Scientist: The target is a putative pterin-4-alpha-carbinolamine dehydratase from Pseudomonadota: MMQKLNSTQVAEMLFTLPGWSHDAQRESISRTYVFADFMQAFAFMTQIAMAAEKHNHHPEWSNVYNRVSITWTTHDVNGLSGNDIAMAQLCDRACAAYAQASSST

The starting binder is an antibody Fv: VH: EVQLVQSGAEVKKPGASVKVSCKASGYTFTPYLMHWVRQAPGQGLEWIGYILPFNGSTTYRRKFQGRVTMTADTSTSTVYMELSSLRSEDTAVYYCARTLDGTDAMGYWGQGTLVTVSS VL: DVQVTQSPSSLSASVGDRVTITCRSSQSLSYGGGNSDLSWYLHKPGKAPQLLIYEASKRASGVPDRFSGSGSGTDFTLTISSLQPEDFATYYCQQSLTSVLTFGQGTKVEIK

Backbone model:
Amino acid sequence: MMQKLNSTQVAEMLFTLPGWSHDAQRESISRTYVFADFMQAFAFMTQIAMAAEKHNHHPEWSNVYNRVSITWTTHDVNGLSGNDIAMAQLCDRACAAYAQASSST
Amino acid sequence: EVQLVQSGAEVKKPGASVKVSCKASGYTFTPYLMHWVRQAPGQGLEWIGYILPFNGSTTYRRKFQGRVTMTADTSTSTVYMELSSLRSEDTAVYYCARTLDGTDAMGYWGQGTLVTVSS
Amino acid sequence: DVQVTQSPSSLSASVGDRVTITCRSSQSLSYGGGNSDLSWYLHKPGKAPQLLIYEASKRASGVPDRFSGSGSGTDFTLTISSLQPEDFATYYCQQSLTSVLTFGQGTKVEIK
């Protein structure tokens, strides 16, 4: 069962997610990723989309060329849950593969 | 041991601004919210807002939106709360406070700073 | 914003009395997974507030066991089982269901 994170818990968890920002009024976390090109951005989004469907937890997001903006929130608890933190961590791990490989391809 | 030490009392005229400091020690400063709470004479406790020193993000109670600014200086482990366009009803003792780990309960308090607004 | 209302606004009591203060929230504090993040504070003039109870029923470190908290959802209670001379103060409840925190208006406990 999902539990809503309180503001203190969110602050403590955000320390482990330095590229993510918190919107306390919307109770969401967001990050924008910048890739080398659209192909990498779309591949990243495809990877995240499959993970989101597998975990039944889906982002609010947009893409412009090589930029992907992602927002996580948990509507069932009207706030943030551990699922949002886990998906943000998954996004960071998925993005790291592209940063390392962008110059080698 | 967590300690929160605030700046000294202030006397201000209506329309001025005041900036109160809160120096933290005894814990890792950046990941913990710092709250501000005030009490006007004859009134109860009133929450103003908080800041996360890690990234400077703030949340303010709506009535203070536009008049309050909170900032943090991580090099000195100090949080500041600035209140502008002061009115006589802003006369109060202002407290900084930090929550306990994993709760929104404020377990650590500064000593308070009296701000007096009078003509 | 979630509002919390205390009752009574003031009361008079003697040392040794059992004192009960209630706090009612405009919204359930159990929404989103069941934790009631409701806190109780003691405040004396010239001193910083002191946390007594957090998460509705947990005593903060160093708080005597005569202080207890109970309740869930919208209705919460602070009980002082045997009032001591140092307990004459104003008591506040505080909710944090959202990122915006609110205090009750306070309950002043006075010596009879």

Numbering runs sequentially along each chain. H: and L: mark heavy- and light-chain residues, and target residues have no prefix. Where is the site?

Colleague: It centres on the helix from Ser7 to Phe15, which the heavy-chain loops cover, while the light chain reaches loop residues Lys4, Ala24 and Asn78. Every structure and binding outcome here is a computed prediction, with no experimental measurement behind it.

Scientist: What does H:Y50V do? The tyrosine, in CDR-H2, rests against Ser7.

Colleague: The modelled interaction gets weaker, so the start remains the incumbent, our best design so far. No reliable pose emerges, but valine is probably too short to replace the ring against the helix.

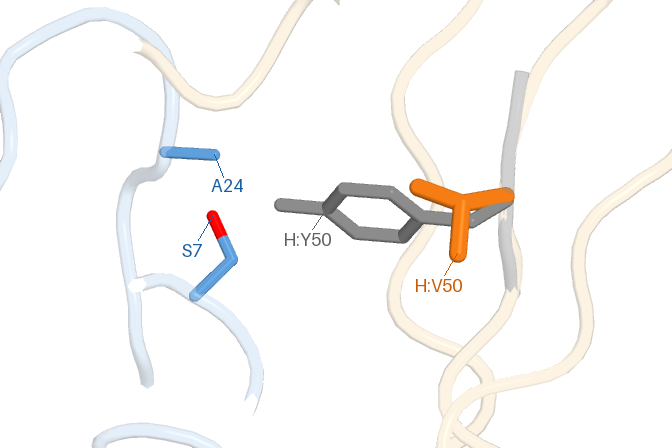
H:Y50V is shown near Ser7 and Ala24, with the old side chain gray, the new one orange and target residues blue. Here and below, any dashes link polar atoms that lie close in one sampled model; only those that persist from model to model count as bonds in the text.

Scientist: And H:T30S, where the CDR-H1 threonine only grazes Phe15?

Colleague: This is a better predicted binder and becomes the incumbent. Serine grazes Phe15 too, and L:Tyr31 loses its contact with Val77, so the contacts don't explain the gain.

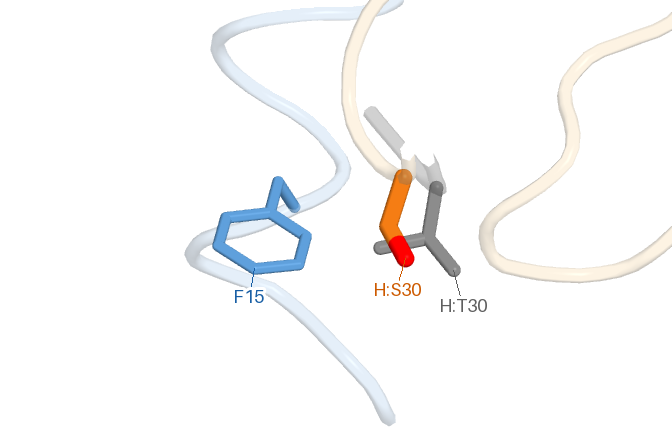
H:T30S is shown beside Phe15.

Scientist: H:Ser57 in CDR-H2 has no consistent target contact. What happens with H:S57Y?

Colleague: The modelled interface deteriorates sharply, and serine stays. The design cannot be placed with confidence; perhaps a large ring fits poorly there as the antibody currently sits.

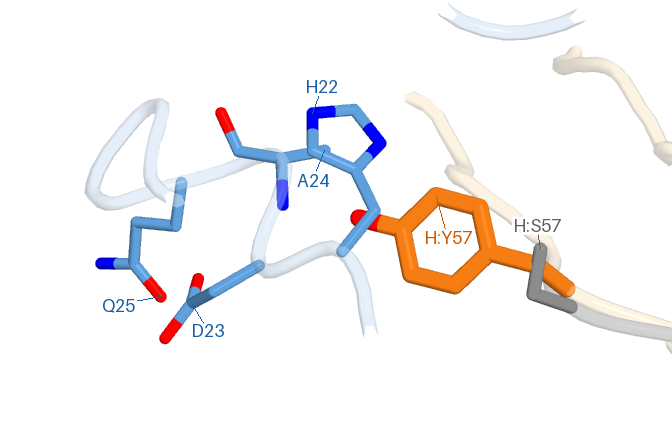
H:S57Y is laid onto the incumbent's pose near His22, Asp23, Ala24 and Gln25.

Scientist: What about H:D104I with L:S99R?

Colleague: The CDR-H3 aspartate lies against Asn6 and hydrogen-bonds to Thr8 and the backbone of Ser7 and Thr8. The CDR-L3 serine bonds to Ala24's backbone. Replacing both gives a far poorer predicted binder, which is dropped. Its pose is uncertain. Aspartate suits the exposed backbone amides at the start of a helix, which isoleucine cannot satisfy, but either substitution could be responsible.

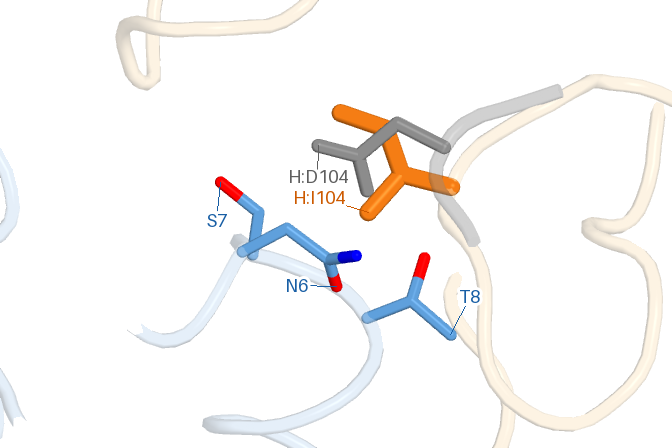
H:D104I is laid onto the incumbent's pose near Asn6, Ser7 and Thr8.

Scientist: H:Tyr32 in CDR-H1 leans on Glu12. How does H:Y32F fare?

Colleague: The modelled interaction weakens, so tyrosine is kept. There is no dependable pose to inspect. Only the hydroxyl is removed, which suggests that a polar tip helps beside the charged glutamate.

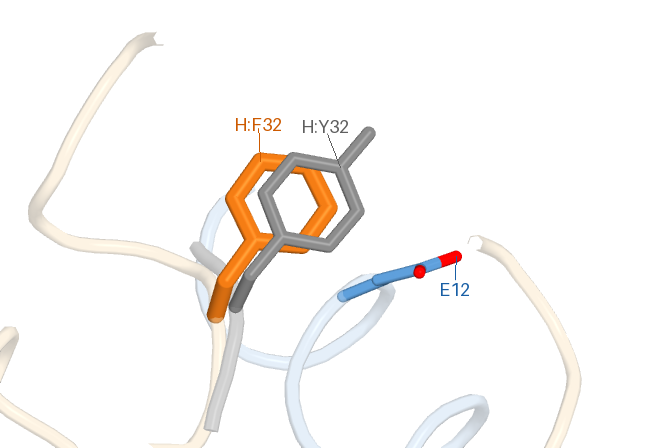
H:Y32F is shown beside Glu12.

Scientist: What does H:S30L make of that serine's faint contact with Phe15?

Colleague: Predicted binding is about the same, and the incumbent keeps serine. Leucine does settle against Phe15, while L:Tyr31 regains Val77 and hydrogen-bonds to Asn78's backbone. Added contacts evidently need not make a better design.

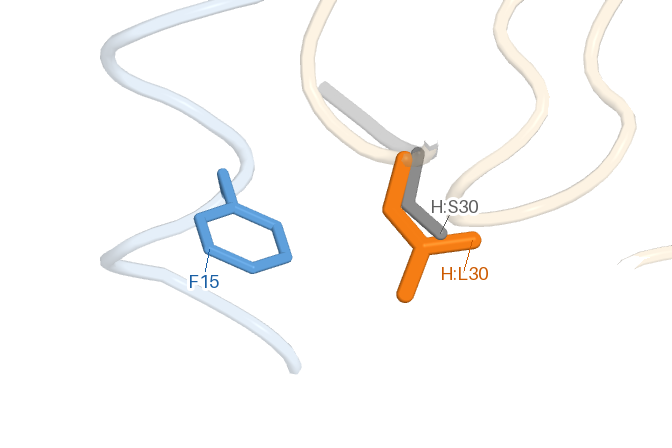
H:S30L is shown beside Phe15.

Scientist: Take H:T99Q with L:Y31D. The CDR-H3 threonine hydrogen-bonds to Thr8, and the CDR-L1 tyrosine lies against Lys4.

Colleague: Together they make the modelled interaction much weaker, and neither is kept. The pose is unresolved. Glutamine may be too long for the threonine's bond, and aspartate, though opposite in charge to Lys4, lacks the ring's packing surface. Their effects can't be separated.

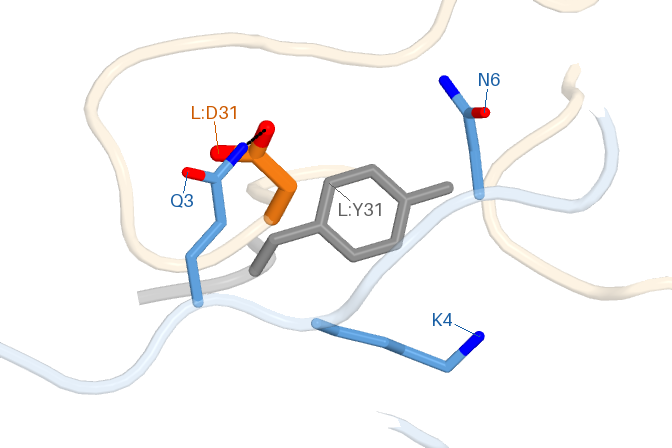
L:Y31D is shown near Gln3, Lys4 and Asn6.

Scientist: How about H:F54R with L:L101K? The CDR-H2 phenylalanine touches Phe15 and Pro18, while the CDR-L3 leucine has no steady partner on the target.

Colleague: The modelled interface improves, and both enter the incumbent. H:Arg54 forms a salt bridge with Glu12, L:Lys101 hydrogen-bonds to Ser7, and the pose shifts. H:Leu33 trades Ala11 for Thr8, H:Leu52 gains Glu12, and H:Asn55 bonds to Ala11's backbone, while H:Pro31 leaves Phe15 and H:Tyr32 leaves Glu12. Long, positive side chains plausibly suit these polar and acidic helix residues, though neither substitution can take the credit alone.

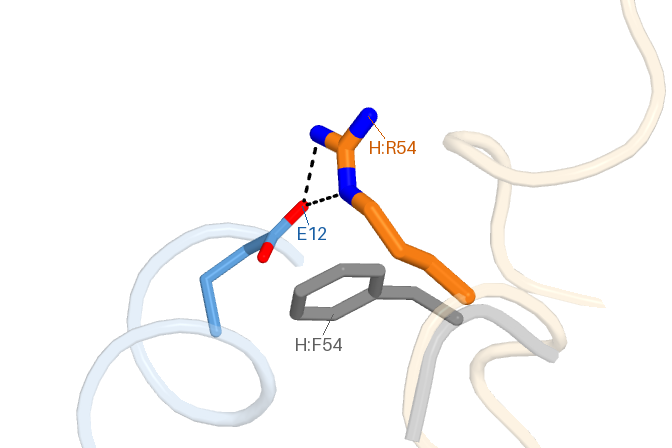
H:F54R is shown beside Glu12, with the earlier binder laid onto the new pose.

Scientist: H:Leu33 in CDR-H1 now sits against Ser7 and Thr8. What follows from H:L33K?

Colleague: A much poorer predicted binder, so leucine stays. Without a trustworthy pose, I can only infer that burying a charge against this part of the helix is costly.

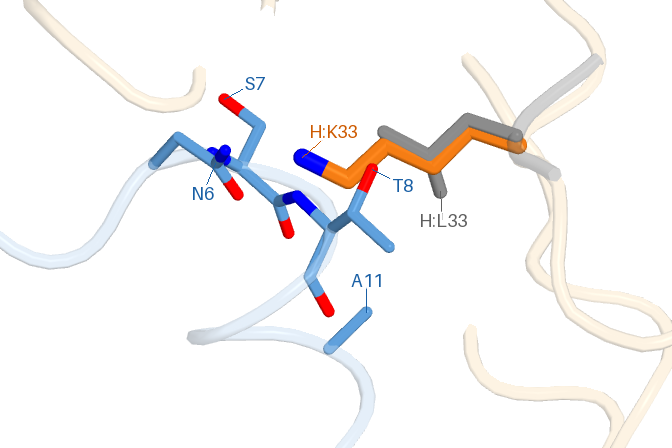
H:L33K is laid onto the incumbent's pose near Asn6, Ser7, Thr8 and Ala11.

Scientist: And H:L33Y, replacing the same contacts with an uncharged ring?

Colleague: The modelled interaction again gets far weaker, and the incumbent stands. This design has no clear placement either. Tyrosine may be too bulky, so both results point to a snug space suited to a medium-sized nonpolar residue.

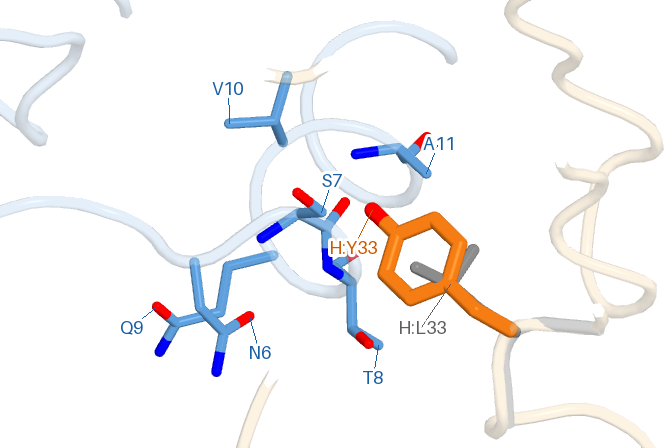
H:L33Y is laid onto the incumbent's pose along Asn6 to Ala11.

Scientist: H:Tyr50 still rests on Ser7. What about H:Y50S?

Colleague: The modelled interface deteriorates greatly, and tyrosine remains. Serine makes no lasting target contact, although H:Asp104 gains packing against Ser7. As with valine, the smaller side chain probably leaves empty the space that the ring fills.

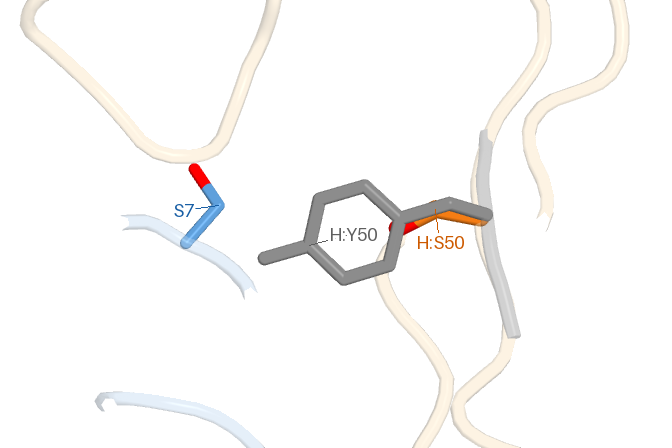
H:Y50S is shown beside Ser7.

Scientist: In the shifted pose, H:Ser57 touches Ala11. How does H:S57R do?

Colleague: It is a far poorer predicted binder and is set aside. Its geometry is uncertain, but arginine would probably bring a charge up to the largely nonpolar patch of Ala11, Leu14 and Phe15.

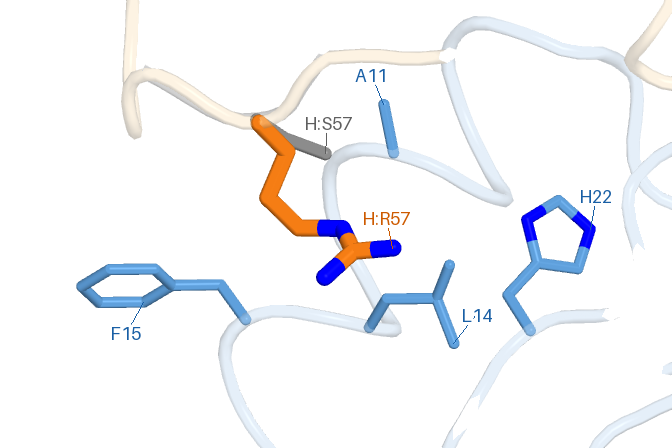
H:S57R is laid onto the incumbent's pose near Ala11, Leu14, Phe15 and His22.

Scientist: What of H:S57Y on this incumbent, with that serine against Ala11?

Colleague: The modelled interaction gets stronger, and tyrosine is carried forward. It packs against Ala11, Leu14 and Phe15 and hydrogen-bonds to His22, a good match for a ring with a polar tip. The same substitution does badly before H:F54R and L:L101K, so their shift in pose likely brings this patch within reach. A substitution's value depends on the design that receives it.

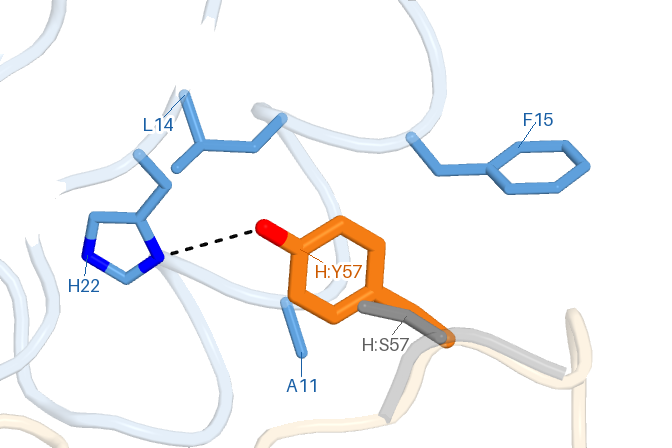
H:S57Y is shown with Ala11, Leu14, Phe15 and His22.

Scientist: What happens with L:S99Y?

Colleague: That serine now nestles against Ala24, pairs with it backbone to backbone, and hydrogen-bonds to Glu27 through both backbone and side chain. With tyrosine the modelled interface deteriorates severely, so serine stays. The ring touches Lys4, Ser7, Val10, His22, Ala24, Glu27 and Leu80, and the tyrosine bonds to the backbones of Leu5 and Leu80. However, the serine's bonds disappear, H:Tyr57 loses Phe15, L:Ser28 loses its backbone bond to Asn78, and L:Thr98 moves from Gln25 to Glu27. The bulk seems to wedge in at the expense of a well-fitted network.

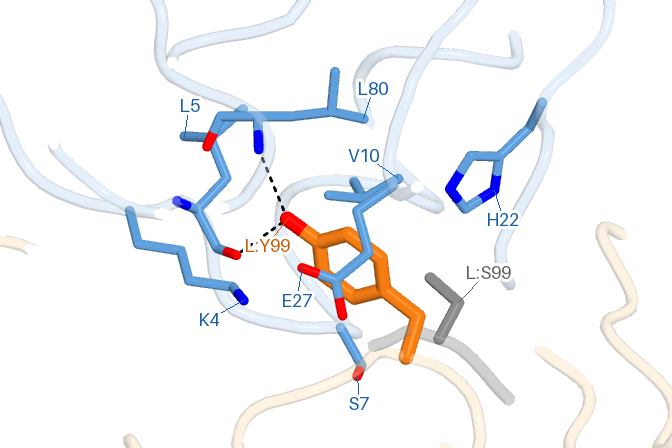
L:S99Y is shown among Lys4, Leu5, Ser7, Val10, His22, Glu27 and Leu80.

Scientist: And H:R54L with L:T98F? The arginine has its salt bridge to Glu12, and the CDR-L3 threonine touches Gln25.

Colleague: That design is a poorer predicted binder, and neither substitution is adopted. Leucine only brushes Glu12, while phenylalanine lies against Glu27 instead of Gln25. Losing the salt bridge is a plausible cause, but the light-chain change may contribute.

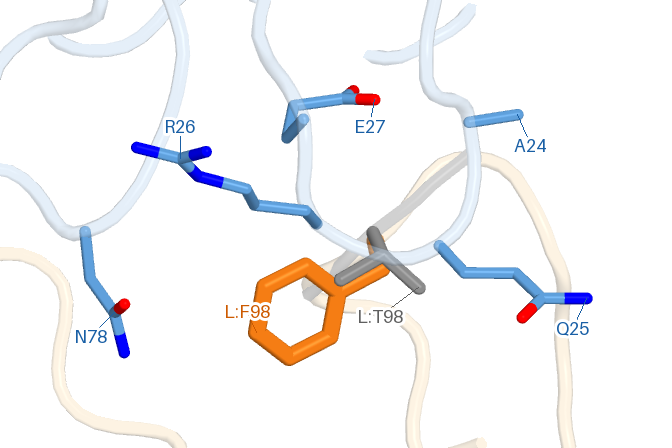
L:T98F is shown near Ala24, Gln25, Arg26, Glu27 and Asn78.

Scientist: Which design is best overall?

Colleague: The one carrying H:T30S, H:F54R, H:S57Y and L:L101K. It is a far better predicted binder than the start, with a confidently modelled interface: VH: EVQLVQSGAEVKKPGASVKVSCKASGYTFSPYLMHWVRQAPGQGLEWIGYILPRNGYTTYRRKFQGRVTMTADTSTSTVYMELSSLRSEDTAVYYCARTLDGTDAMGYWGQGTLVTVSS VL: DVQVTQSPSSLSASVGDRVTITCRSSQSLSYGGGNSDLSWYLHKPGKAPQLLIYEASKRASGVPDRFSGSGSGTDFTLTISSLQPEDFATYYCQQSLTSVKTFGQGTKVEIK

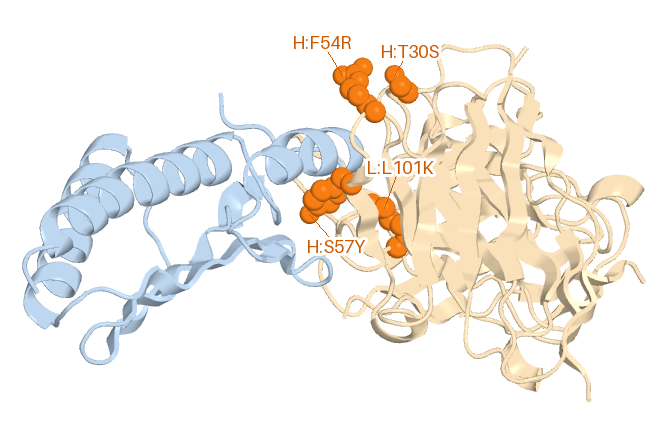
The whole final complex has the target in pale blue, the binder in pale orange and the side chains that differ from the start as orange spheres.

Scientist: So what does this target want from a binder?

Colleague: At the start of the helix, the predictions favor a medium-sized nonpolar H:Leu33 against Ser7 and Thr8, and an aromatic H:Tyr50 against Ser7. H:Asp104 supplies a backbone hydrogen bond there, though its worth is never isolated. They also favor two positive residues as a pair, H:Arg54 for Glu12 and L:Lys101 for Ser7. In the resulting pose, H:Tyr57 can cover Ala11, Leu14 and Phe15 while bonding to His22. Beside Ala24 and Glu27, the preference is for small, polar L:Ser99. At H:30, serine does better than threonine, and leucine adds nothing.

The predictions argue against charge or a large ring at H:33, small residues at H:50, arginine at H:57, and bulk at L:99, even when that bulk touches more of the target.